Side-chain replacements in an antibody Fv modelled against PsbQ-like protein 3

An exposed isoleucine, with acidic residues on either side of it along a helix, marks this site on chloroplastic PsbQ-like protein 3 from Arabidopsis thaliana. The binder is an antibody Fv. All structures and binding outcomes here are computed, and none is measured.

Target sequence: SSSANAADFFNFGAPPPEPERTVELAQEGLRKNAENIKRIKEIMIEKKLWKEGGKELRRSASNMKQDFYLIIQAKPPKDRPLFRSLYSSLFNSITKMDYAARDGDETKVLEYYINIVAILDDIFPRI

Starting Fv: VH: QVQLVQSGAEVKKPGSSVKVSCKASGYTYTSALISWVRQAPGQGLEYLGYIILTVDYINYNDKFKGRVTITADKSTSTAYMELSSLRSEDTAVYYCARFPLTDGYANLYVWGQGTMVTVSS VL: DVVMTQSPLSLPVTLGQPASISCRSSQSLEDSPGFNTLYWFQQRPGQSPRRLIYKVSNRFSGVPDRFSGSGSGTDFTLKISRVEAEDVGVYYCMQLNLKQITFGQGTKLEIK

The two are predicted to dock like this:
């Protein structure tokens, strides 16, 4: 059912609901957060600020999940399996990078970072 | 189609340097690993080094690290390998090869045509 | 350092028969996307190496389905179900990690 049924009880005098996020805003947000993830090279790998880099990685990843989901839903059904595969690959690698950083495994952090950047470069020509 | 086109054959004297170019054409993503490999006459493949342009990461084979320099020019999609202090043992065909870093570009895994470098007095 | 060891180094095969090439790594290859995985290449006489198998078992586009790869950990195999005349050449396994790219010695496949 629509949120209108739950909201009827509380909508007397309420301001209008905020506009829903557009595909264009989701694409823009995805690009911004991908740039944030690319800067993690400096934070984690070069400066060895593992906790700060991990926090930025998780925050950017969380924001990207929302935007990626919206972008996938906007694709024709025939194209969605590709985008779900890219999503899965990206977030699996992000998760593994985060775990490697917690373990202090610099080699694994760098491997996953390189892969994440490669996946992002594969995503952006396609959205 | 992605192609890797290498510079032409070179004849060099011992003690000199050679710089081989490797130009990508057709379809170029910066998220690729460009590797340099050589093959002496009748021998197997020997790794020299690689570069990943998108993260400014370069790796060298320790055997050659002091003599090999790998660079790239992103604007021309061209990678370079320079081998210094050449010896007769460096006579080989030198290949560049593009290794994609994701499954989405697996069909972009390609080798250049090779560059014969002959080191003789 | 990772050492890749191929066997046999010379493989004469009767046309139409199967062929099997072994590759062993000195360290376990635990796939990290893009790294620590195994590739196979074919080099026909007088030609550059050409792609065959990536990530242990996946054929590159245009590779005939008579070629298959398998294995895990330290032990990997390339199989050709029915050898054809065009399959003559040297086959190399390769691994890639951050520290190095390592090739096996090569297996020369010839028709008896």
């Amino acid at each position: 059912s629509s949120s209108a049924n739950a909201a009827d009880f509380f909508n007397f005098g309420a301001p209008p609901p905020e506009p829903e996020r557009t595909v264009e805003l989701a694409q823009e947000g995805l690009r911004k957060n991908a740039e944030n993830i690319k800067r993690i090279k400096e934070i984690m790998i070069e400066k060895k600020l593992w906790k700060e880099g991990g926090k930025e990685l998780r925050r950017s990843a969380s924001n990207m999940k929302q935007d990626f989901y919206l972008i996938i839903q906007a694709k024709p059904p025939k194209d969605r399996p590709l985008f779900r595969s890219l999503y899965s690959s990206l977030f699996n690698s992000i998760t593994k990078m985060d775990y490697a950083a917690r373990d202090g495994d610099e080699t694994k952090v760098l491997e996953y970072y390189i892969n994440i950047v490669a996946i992002l470069d594969d995503i952006f020509p396609r959205i | 189609q992605v192609q890797l086109v290498q510079s032409g054959a070179e004849v060099k004297k011992p003690g000199s340097s050679v710089k081989v170019s490797c130009k990508a054409s057709g379809y170029t993503y910066t998220s690729a690993l460009i590797s340099w490999v050589r093959q002496a006459p009748g021998q197997g493949l020997e790794y020299l080094g690689y570069i990943i342009l998108t993260v400014d990461y370069i790796n060298y084979n320790d055997k050659f690290k002091g003599r090999v320099t790998i660079t790239a020019d992103k604007s021309t999609s061209t990678a370079y390998m320079e081998l210094s202090s050449l010896r007769s043992e460096d006579t080989a065909v030198y290949y560049c090869a593009r290794f994609p870093l994701t499954d989405g570009y697996a069909n972009l895994y390609v080798w250049g045509q090779g560059t014969m470098v002959t080191v003789s007095s | 350092d990772v050492v890749m060891t191929q066997s046999p180094l010379s493989l004469p095969v009767t046309l139409g028969q199967p062929a099997s090439i072994s590759c062993r790594s000195s360290q376990s290859l635990e796939d990290s996307p893009g790294f620590n995985t195994l590739y196979w290449f074919q080099q026909r006489p007088g030609q550059s190496p050409r792609r065959l198998i990536y990530k242990v078992s996946n054929r590159f586009s245009g590779v005939p389905d008579r070629f298959s790869g398998s294995g895990s950990g330290t032990d990997f195999t390339l199989k050709i179900s029915r050898v054809e005349a065009e399959d003559v050449g040297v086959y190399y396994c390769m691994q890639l990690n951050l520290k190095q790219i390592t090739f096996g010695q090569g297996t020369k496949l010839e028709i008896k």

Numbering is sequential along each chain, not by an antibody scheme. Binder residues are labelled heavy or light, and unlabelled residues are the target's.

In the starting design, that isoleucine, I114, meets heavy I52, heavy V55 and light F35. The light chain gathers around E111, while heavy CDR-H3 reaches toward D122. Each mutant is made from and compared with the reference, the best design so far.

Mutant 1 changes D to Y at heavy position 56, P to N at light 33 and F to R at light 35, and is far less likely to bind, by the model. In the reference CDR-L1, light P33 rests on Y112 and N115, and light F35 on E111 and I114. Polar replacements may spoil this packing, but the mutant cannot be placed reliably.

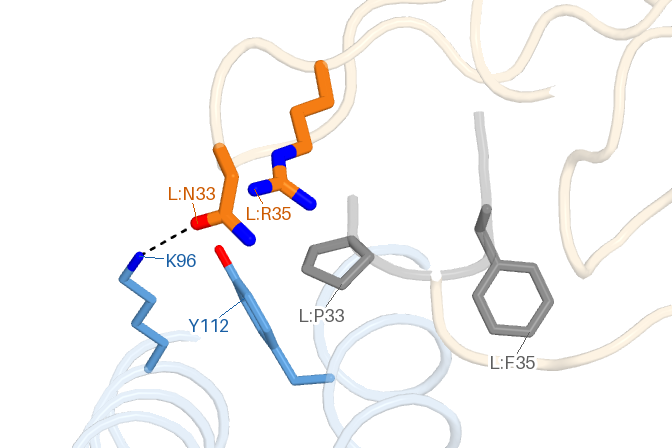
Light P to N at 33 and F to R at 35 near K96 and Y112, with the old binder overlaid on the new pose (old side chains gray, new orange, target blue). Each close-up shows one of several predicted models, with close polar atoms joined by dashes; the description keeps to bonds found in a majority of the models.

Mutant 2, with Y to F at heavy position 29, T to R at heavy 102 and L to I at light 98, is expected to be a much weaker binder. Heavy T102 packs against A118 and I119 and hydrogen-bonds to D122, whereas the arginine pairs with E111 in a shifted pose. Heavy V55 loses I114 and V117, suggesting that the new salt bridge does not repay the lost packing.

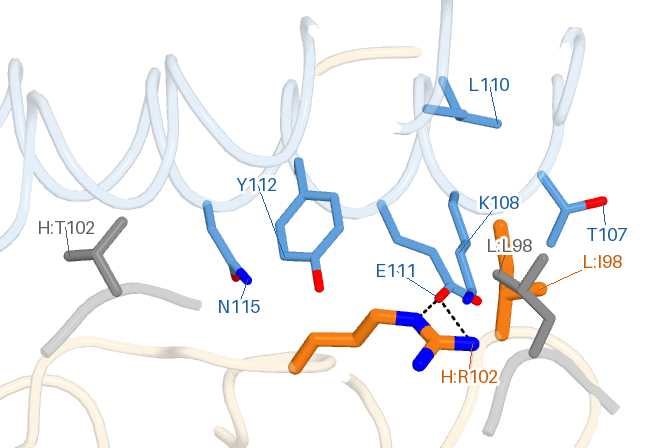
Heavy T to R at 102 and light L to I at 98 near K108, L110, E111 and Y112, with the old binder overlaid on the new pose.

In mutant 3, D to Y at heavy position 56, T to Y at heavy 102 and Y to H at heavy 105 are together predicted to be neutral. Heavy Y102 keeps the hydrogen bond to D122 and reaches L86, so this position appears to have room for a ring. Heavy H105 leans on D122, and heavy Y56 makes no lasting contact.

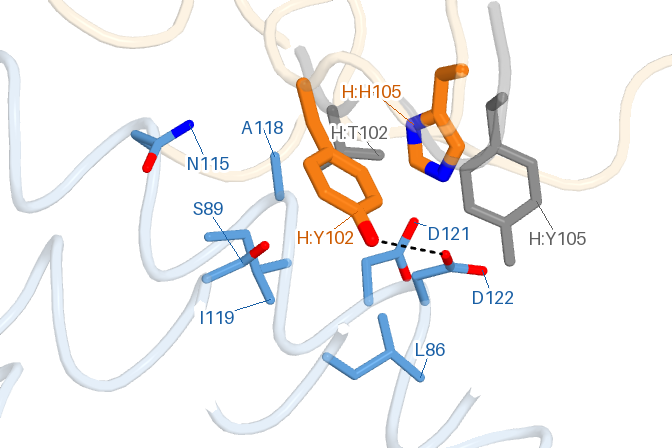
Heavy T to Y at 102 and Y to H at 105, with L86, I119 and D122.

Mutant 4 carries L to T at heavy position 101, P to N at light 33 and L to N at light 98, and is far inferior by the score. No dependable pose emerges. All three replacements add polarity, which may be costly where light L98 covered T107, L110 and E111.

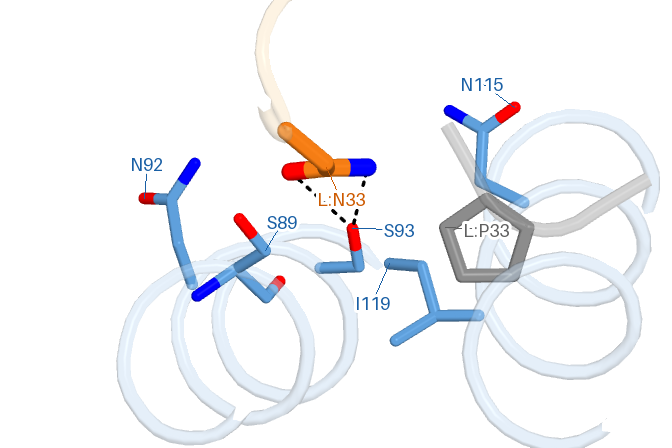
Light P to N at 33 near S89, N115 and I119, with the old binder overlaid on the new pose.

Mutant 5 makes T to R at heavy positions 54 and 102 and Y to R at heavy 105, a set predicted to be deleterious. Heavy R54 and heavy R102 form salt bridges with D121 and D122 respectively, but heavy R105 finds no steady partner and heavy V55 leaves I114. Matching the acidic patch with positive charge seems insufficient.

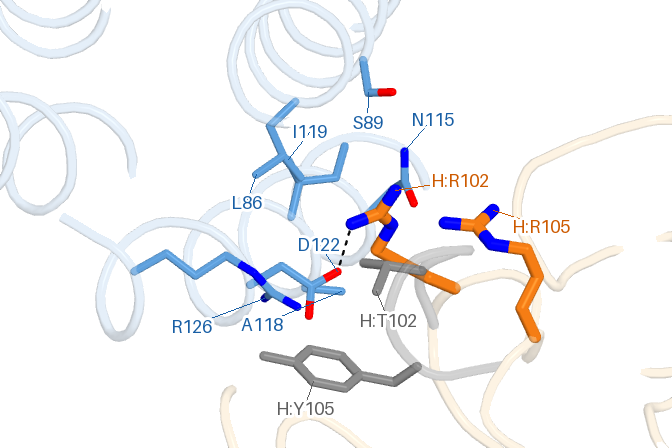
Heavy T to R at 102 and Y to R at 105, with A118, I119, D122 and R126.

Mutant 6 combines Y to F at heavy position 29, G to R at heavy 104 and L to I at light 98. It is expected to be a stronger binder and becomes the reference. Where glycine only grazed D122, heavy R104 forms a salt bridge, despite the nearby positive R126, and heavy Y105 gains a hydrogen bond to R126. In CDR-L3, light I98 trades T107 for the more hydrophobic I114, while heavy F29 has no steady contact. Both the charge pair and the packing may contribute.

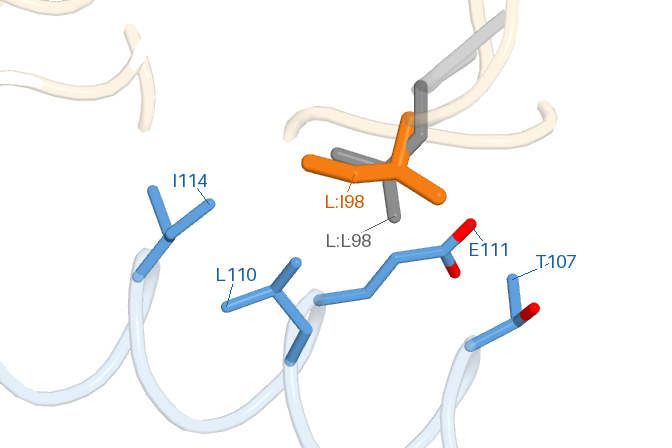
Light L to I at 98, with T107, L110, E111 and I114.

Mutant 7, with V to A at heavy position 55, T to L at heavy 102 and G to V at light 34, is slightly superior by the score, and all three are carried forward. Heavy L102 extends its packing from A118 and I119 to D122, and leucine plausibly suits that largely nonpolar surface. In CDR-H2, the smaller heavy A55 gives up V117, while heavy D56 gains a salt bridge with K38 and heavy Y57 reaches I114. Light V34 has no consistent partner here.

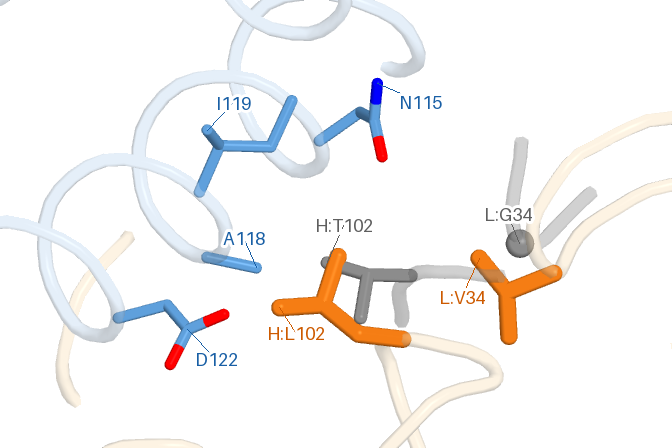
Heavy T to L at 102 and light G to V at 34, with N115, A118, I119 and D122.

Mutant 8 changes D to E at heavy position 56, Y to I at heavy 57 and I to R at light 98, and is slightly less likely to bind, by the model. Heavy E56 keeps the K38 bridge but approaches the like-charged E35. Light R98 pairs with E111 and gives up L110 and I114, apparently a poor exchange.

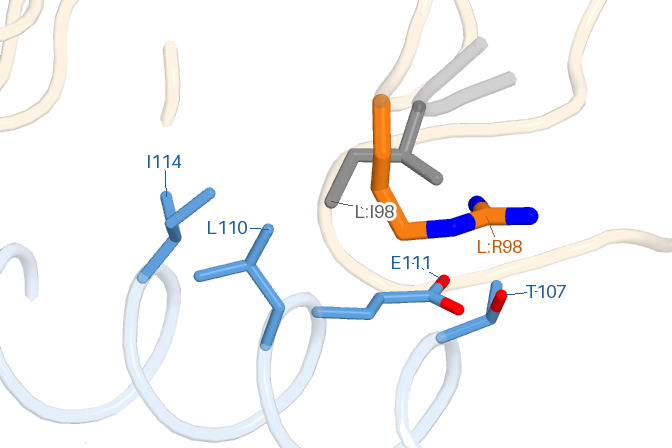
Light I to R at 98, with T107, L110, E111 and I114.

For mutant 9, Y to I at heavy position 57, L to V at heavy 101 and K to L at light 99 are predicted to be mildly damaging as a set. Heavy I57 exchanges L110 for Y113, and heavy V101 adds I114. The lost packing of heavy L102 on D122 and light P33 on N115 may outweigh these gains.

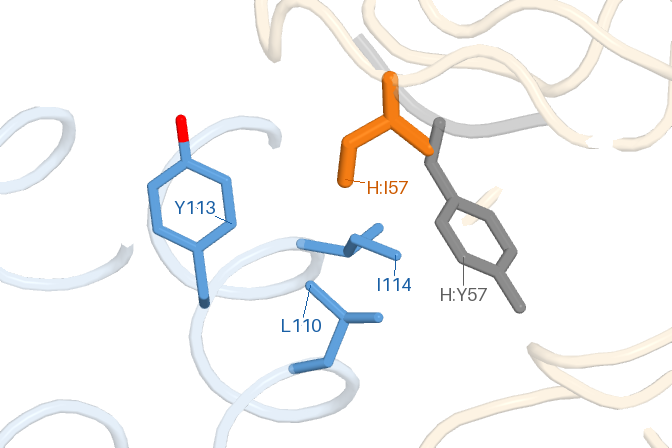
Heavy Y to I at 57, with L110, Y113 and I114.

Mutant 10 carries L to Q at heavy position 108, N to L at light 97 and Q to S at light 100. The combination is predicted to be beneficial and becomes the reference. None of these CDR-H3 and CDR-L3 positions holds a target contact before or after, and light N36 loses its hydrogen bond to E111. The contacts do not explain the gain.

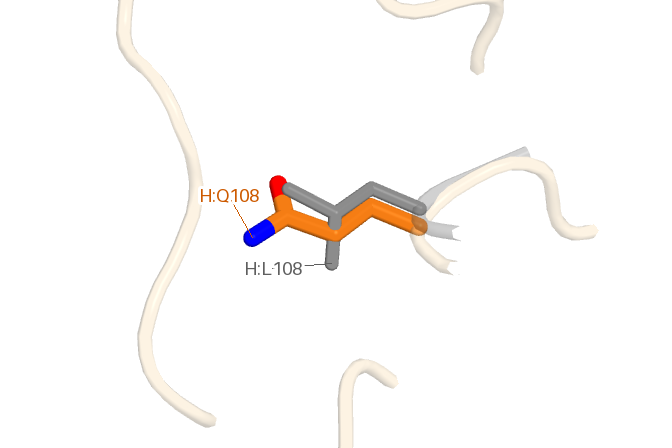
Heavy L to Q at 108, with no target residue near enough to draw.

Mutant 11, with T to K at heavy position 54, Y to W at heavy 57 and F to Y at light 35, is expected to be a weaker binder. Both rings keep their partners, and heavy K54 bridges to D121. In CDR-H1, however, heavy F29 loses the packing on D121 and D122 that it has in the current reference, and heavy T30 loses a hydrogen bond to D121. The lysine may compete with that loop.

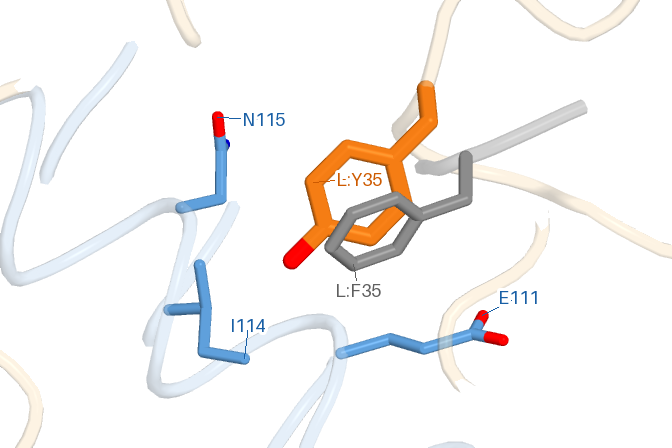
Light F to Y at 35, with E111, I114 and N115.

In mutant 12, S to K at heavy position 31, F to Y at light 35 and I to Y at light 98 are jointly predicted to be severely damaging. Heavy K31 lacks the serine's hydrogen bond to D121 and its contact with A118. Neither new tyrosine touches I114, so the larger side chains probably unseat the Fv from the hydrophobic centre.

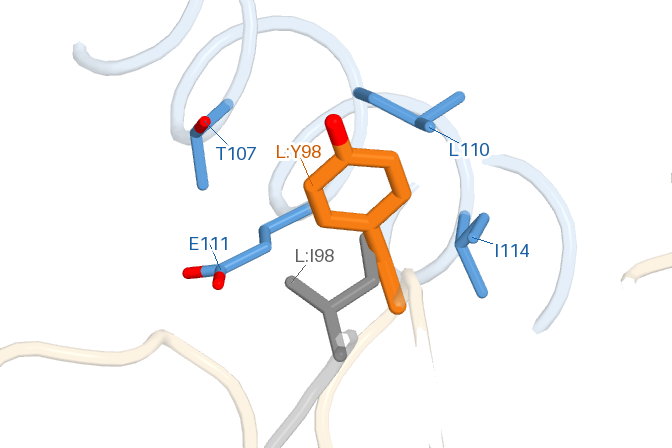
Light I to Y at 98, with T107, L110, E111 and I114.

Mutant 13 changes A to V at heavy position 55, Y to F at heavy 105 and I to L at light 98, and is inferior by the score. Heavy V55 regains Y113, I114 and V117, while light L98 slips from I114 to T107. Heavy F105 still rests on D122 but lacks the tyrosine's hydrogen bonds to D122 and R126, a plausible cost of removing the hydroxyl.

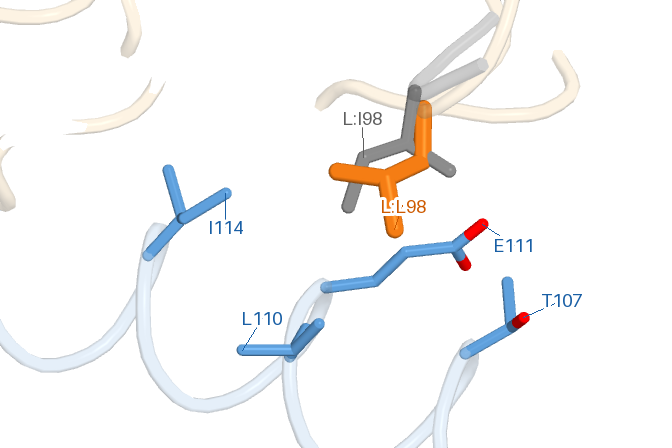
Light I to L at 98, with T107, L110, E111 and I114.

Mutant 14 combines L to W at heavy position 101, R to H at heavy 104 and V to F at light 34, and is much less likely to bind, by the model. Heavy W101 and light F34 touch more of the helix, but heavy H104 offers D122 a hydrogen bond in place of a salt bridge. Heavy F29 and heavy T30 also lose D121. Either added bulk or lost charge could be responsible.

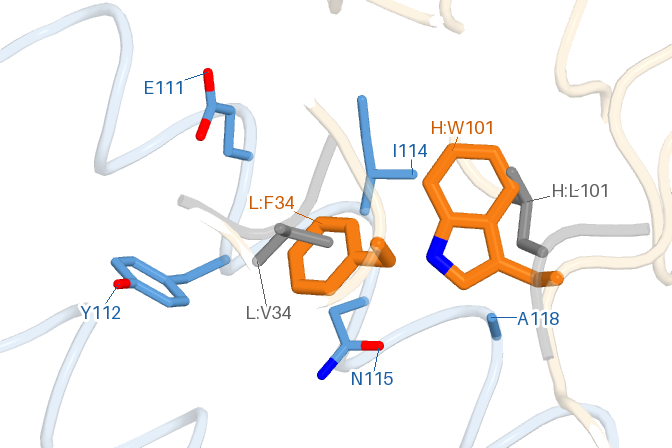
Light V to F at 34 and heavy L to W at 101, with E111, Y112, I114, N115 and A118.

Mutant 15, with F to K at heavy position 29, F to N at light 35 and I to H at light 98, is expected to be a far weaker binder. Its pose is too uncertain to interpret. Three hydrophobic side chains turn polar, including two that covered I114, which may account for the decline.

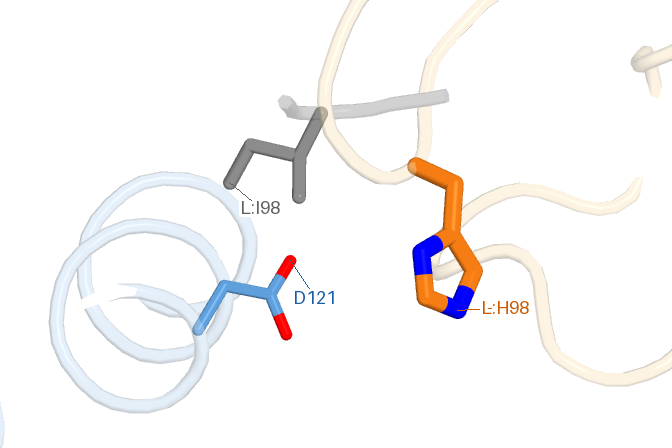
Light I to H at 98 near D121, with the old binder overlaid on the new pose.

In mutant 16, Q to E at heavy position 108, V to I at light 34 and T to S at light 37 are predicted to be tolerated, without gain, and the reference stands. Light I34 keeps the contact that the valine now has with N115 and adds I114, while light I98 loses I114, so the changes may cancel. The other two positions have no steady target partner.

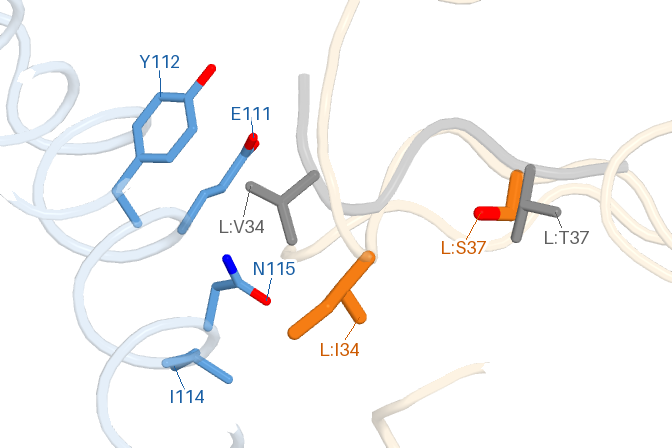
Light V to I at 34 and T to S at 37, with E111, Y112, I114 and N115.

Mutant 17 makes A to V at heavy position 55, L to T at heavy 102 and Y to F at heavy 105, a combination predicted to be deleterious. Heavy V55 packs more widely, but heavy T102 falls short of D122 and heavy D56 loses K38. The hydrogen bonds of heavy Y105 disappear again, consistent with a role for its hydroxyl.

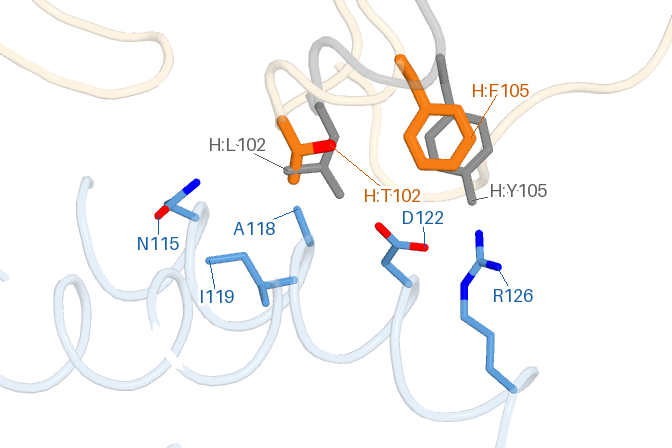
Heavy L to T at 102 and Y to F at 105, with A118, I119, D122 and R126.

Mutant 18 carries S to M at heavy position 31, Y to W at heavy 57 and R to Y at heavy 104, and is less likely to bind, by the model. Heavy W57 retains L110 and I114. Heavy M31 packs against D121 without the serine's hydrogen bond, and heavy Y104 abandons D122, so weaker polar pairing with the aspartates is a likely cause.

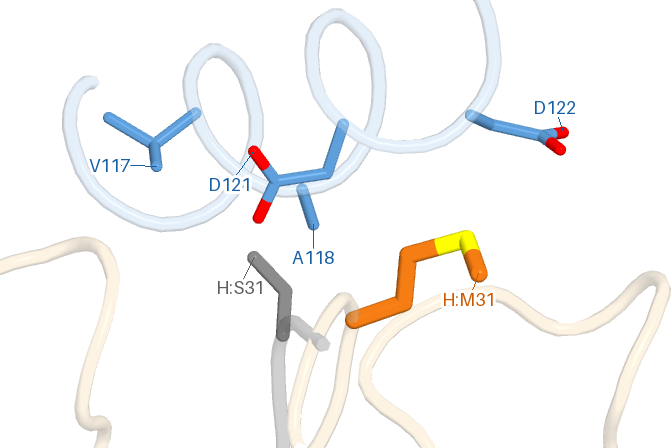
Heavy S to M at 31, with V117, A118, D121 and D122.

Mutant 19, with A to V at heavy position 55, L to I at heavy 102 and I to L at light 98, is about level by the score and is not kept. Heavy I102 holds A118 and I119, and the wider packing of heavy V55 may offset the lost K38 bridge. Mutant 13 shares the replacements at heavy 55 and light 98, which points to heavy F105 as its probable liability.

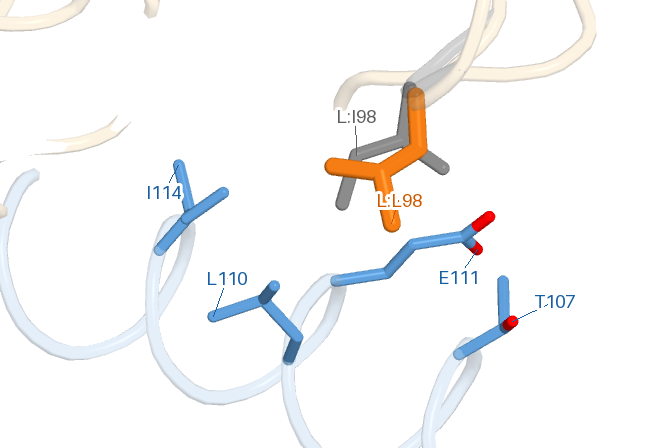
Light I to L at 98, with T107, L110, E111 and I114.

The best design overall is mutant 10, which includes the replacements of mutants 6 and 7. It is expected to be a far stronger binder than the start, and its interface is modelled with confidence.

Final Fv: VH: QVQLVQSGAEVKKPGSSVKVSCKASGYTFTSALISWVRQAPGQGLEYLGYIILTADYINYNDKFKGRVTITADKSTSTAYMELSSLRSEDTAVYYCARFPLLDRYANQYVWGQGTMVTVSS VL: DVVMTQSPLSLPVTLGQPASISCRSSQSLEDSPVFNTLYWFQQRPGQSPRRLIYKVSNRFSGVPDRFSGSGSGTDFTLKISRVEAEDVGVYYCMQLLIKSITFGQGTKLEIK

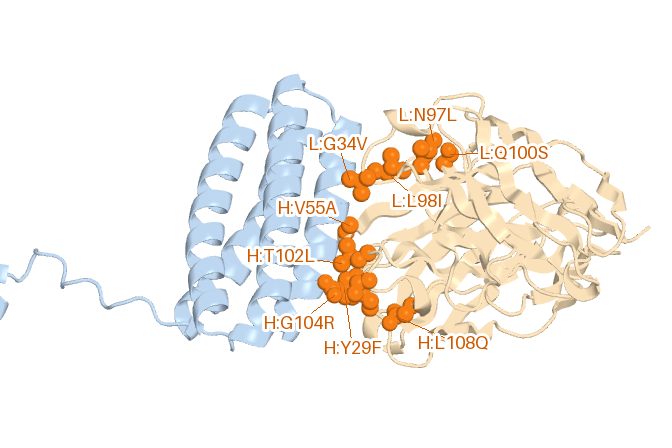
The final complex, with the target pale blue, the binder pale orange and side chains that differ from the start as orange spheres.

The predictions favor hydrophobic cover along the middle of the helix. Heavy I52, heavy Y57, light F35 and light I98 surround the L110 and I114 patch, heavy L101 and heavy L102 cover the A118 and I119 patch, and light P33 and light V34 rest on Y112 and N115. At the acidic end they favor precisely placed polar groups: small hydroxyl side chains at heavy 30 and 31 for D121, arginine at heavy 104 for D122, and tyrosine at heavy 105 for D122 and R126. Heavy F29 packs alongside, and heavy D56 pairs with K38.

They disfavor polar or charged side chains at light 33, 35 and 98, positive ones at heavy 54 and 102 even when salt bridges form, and loss of the heavy R104 charge or heavy Y105 hydroxyl. Because every mutant combines replacements, these preferences at single positions remain inferences.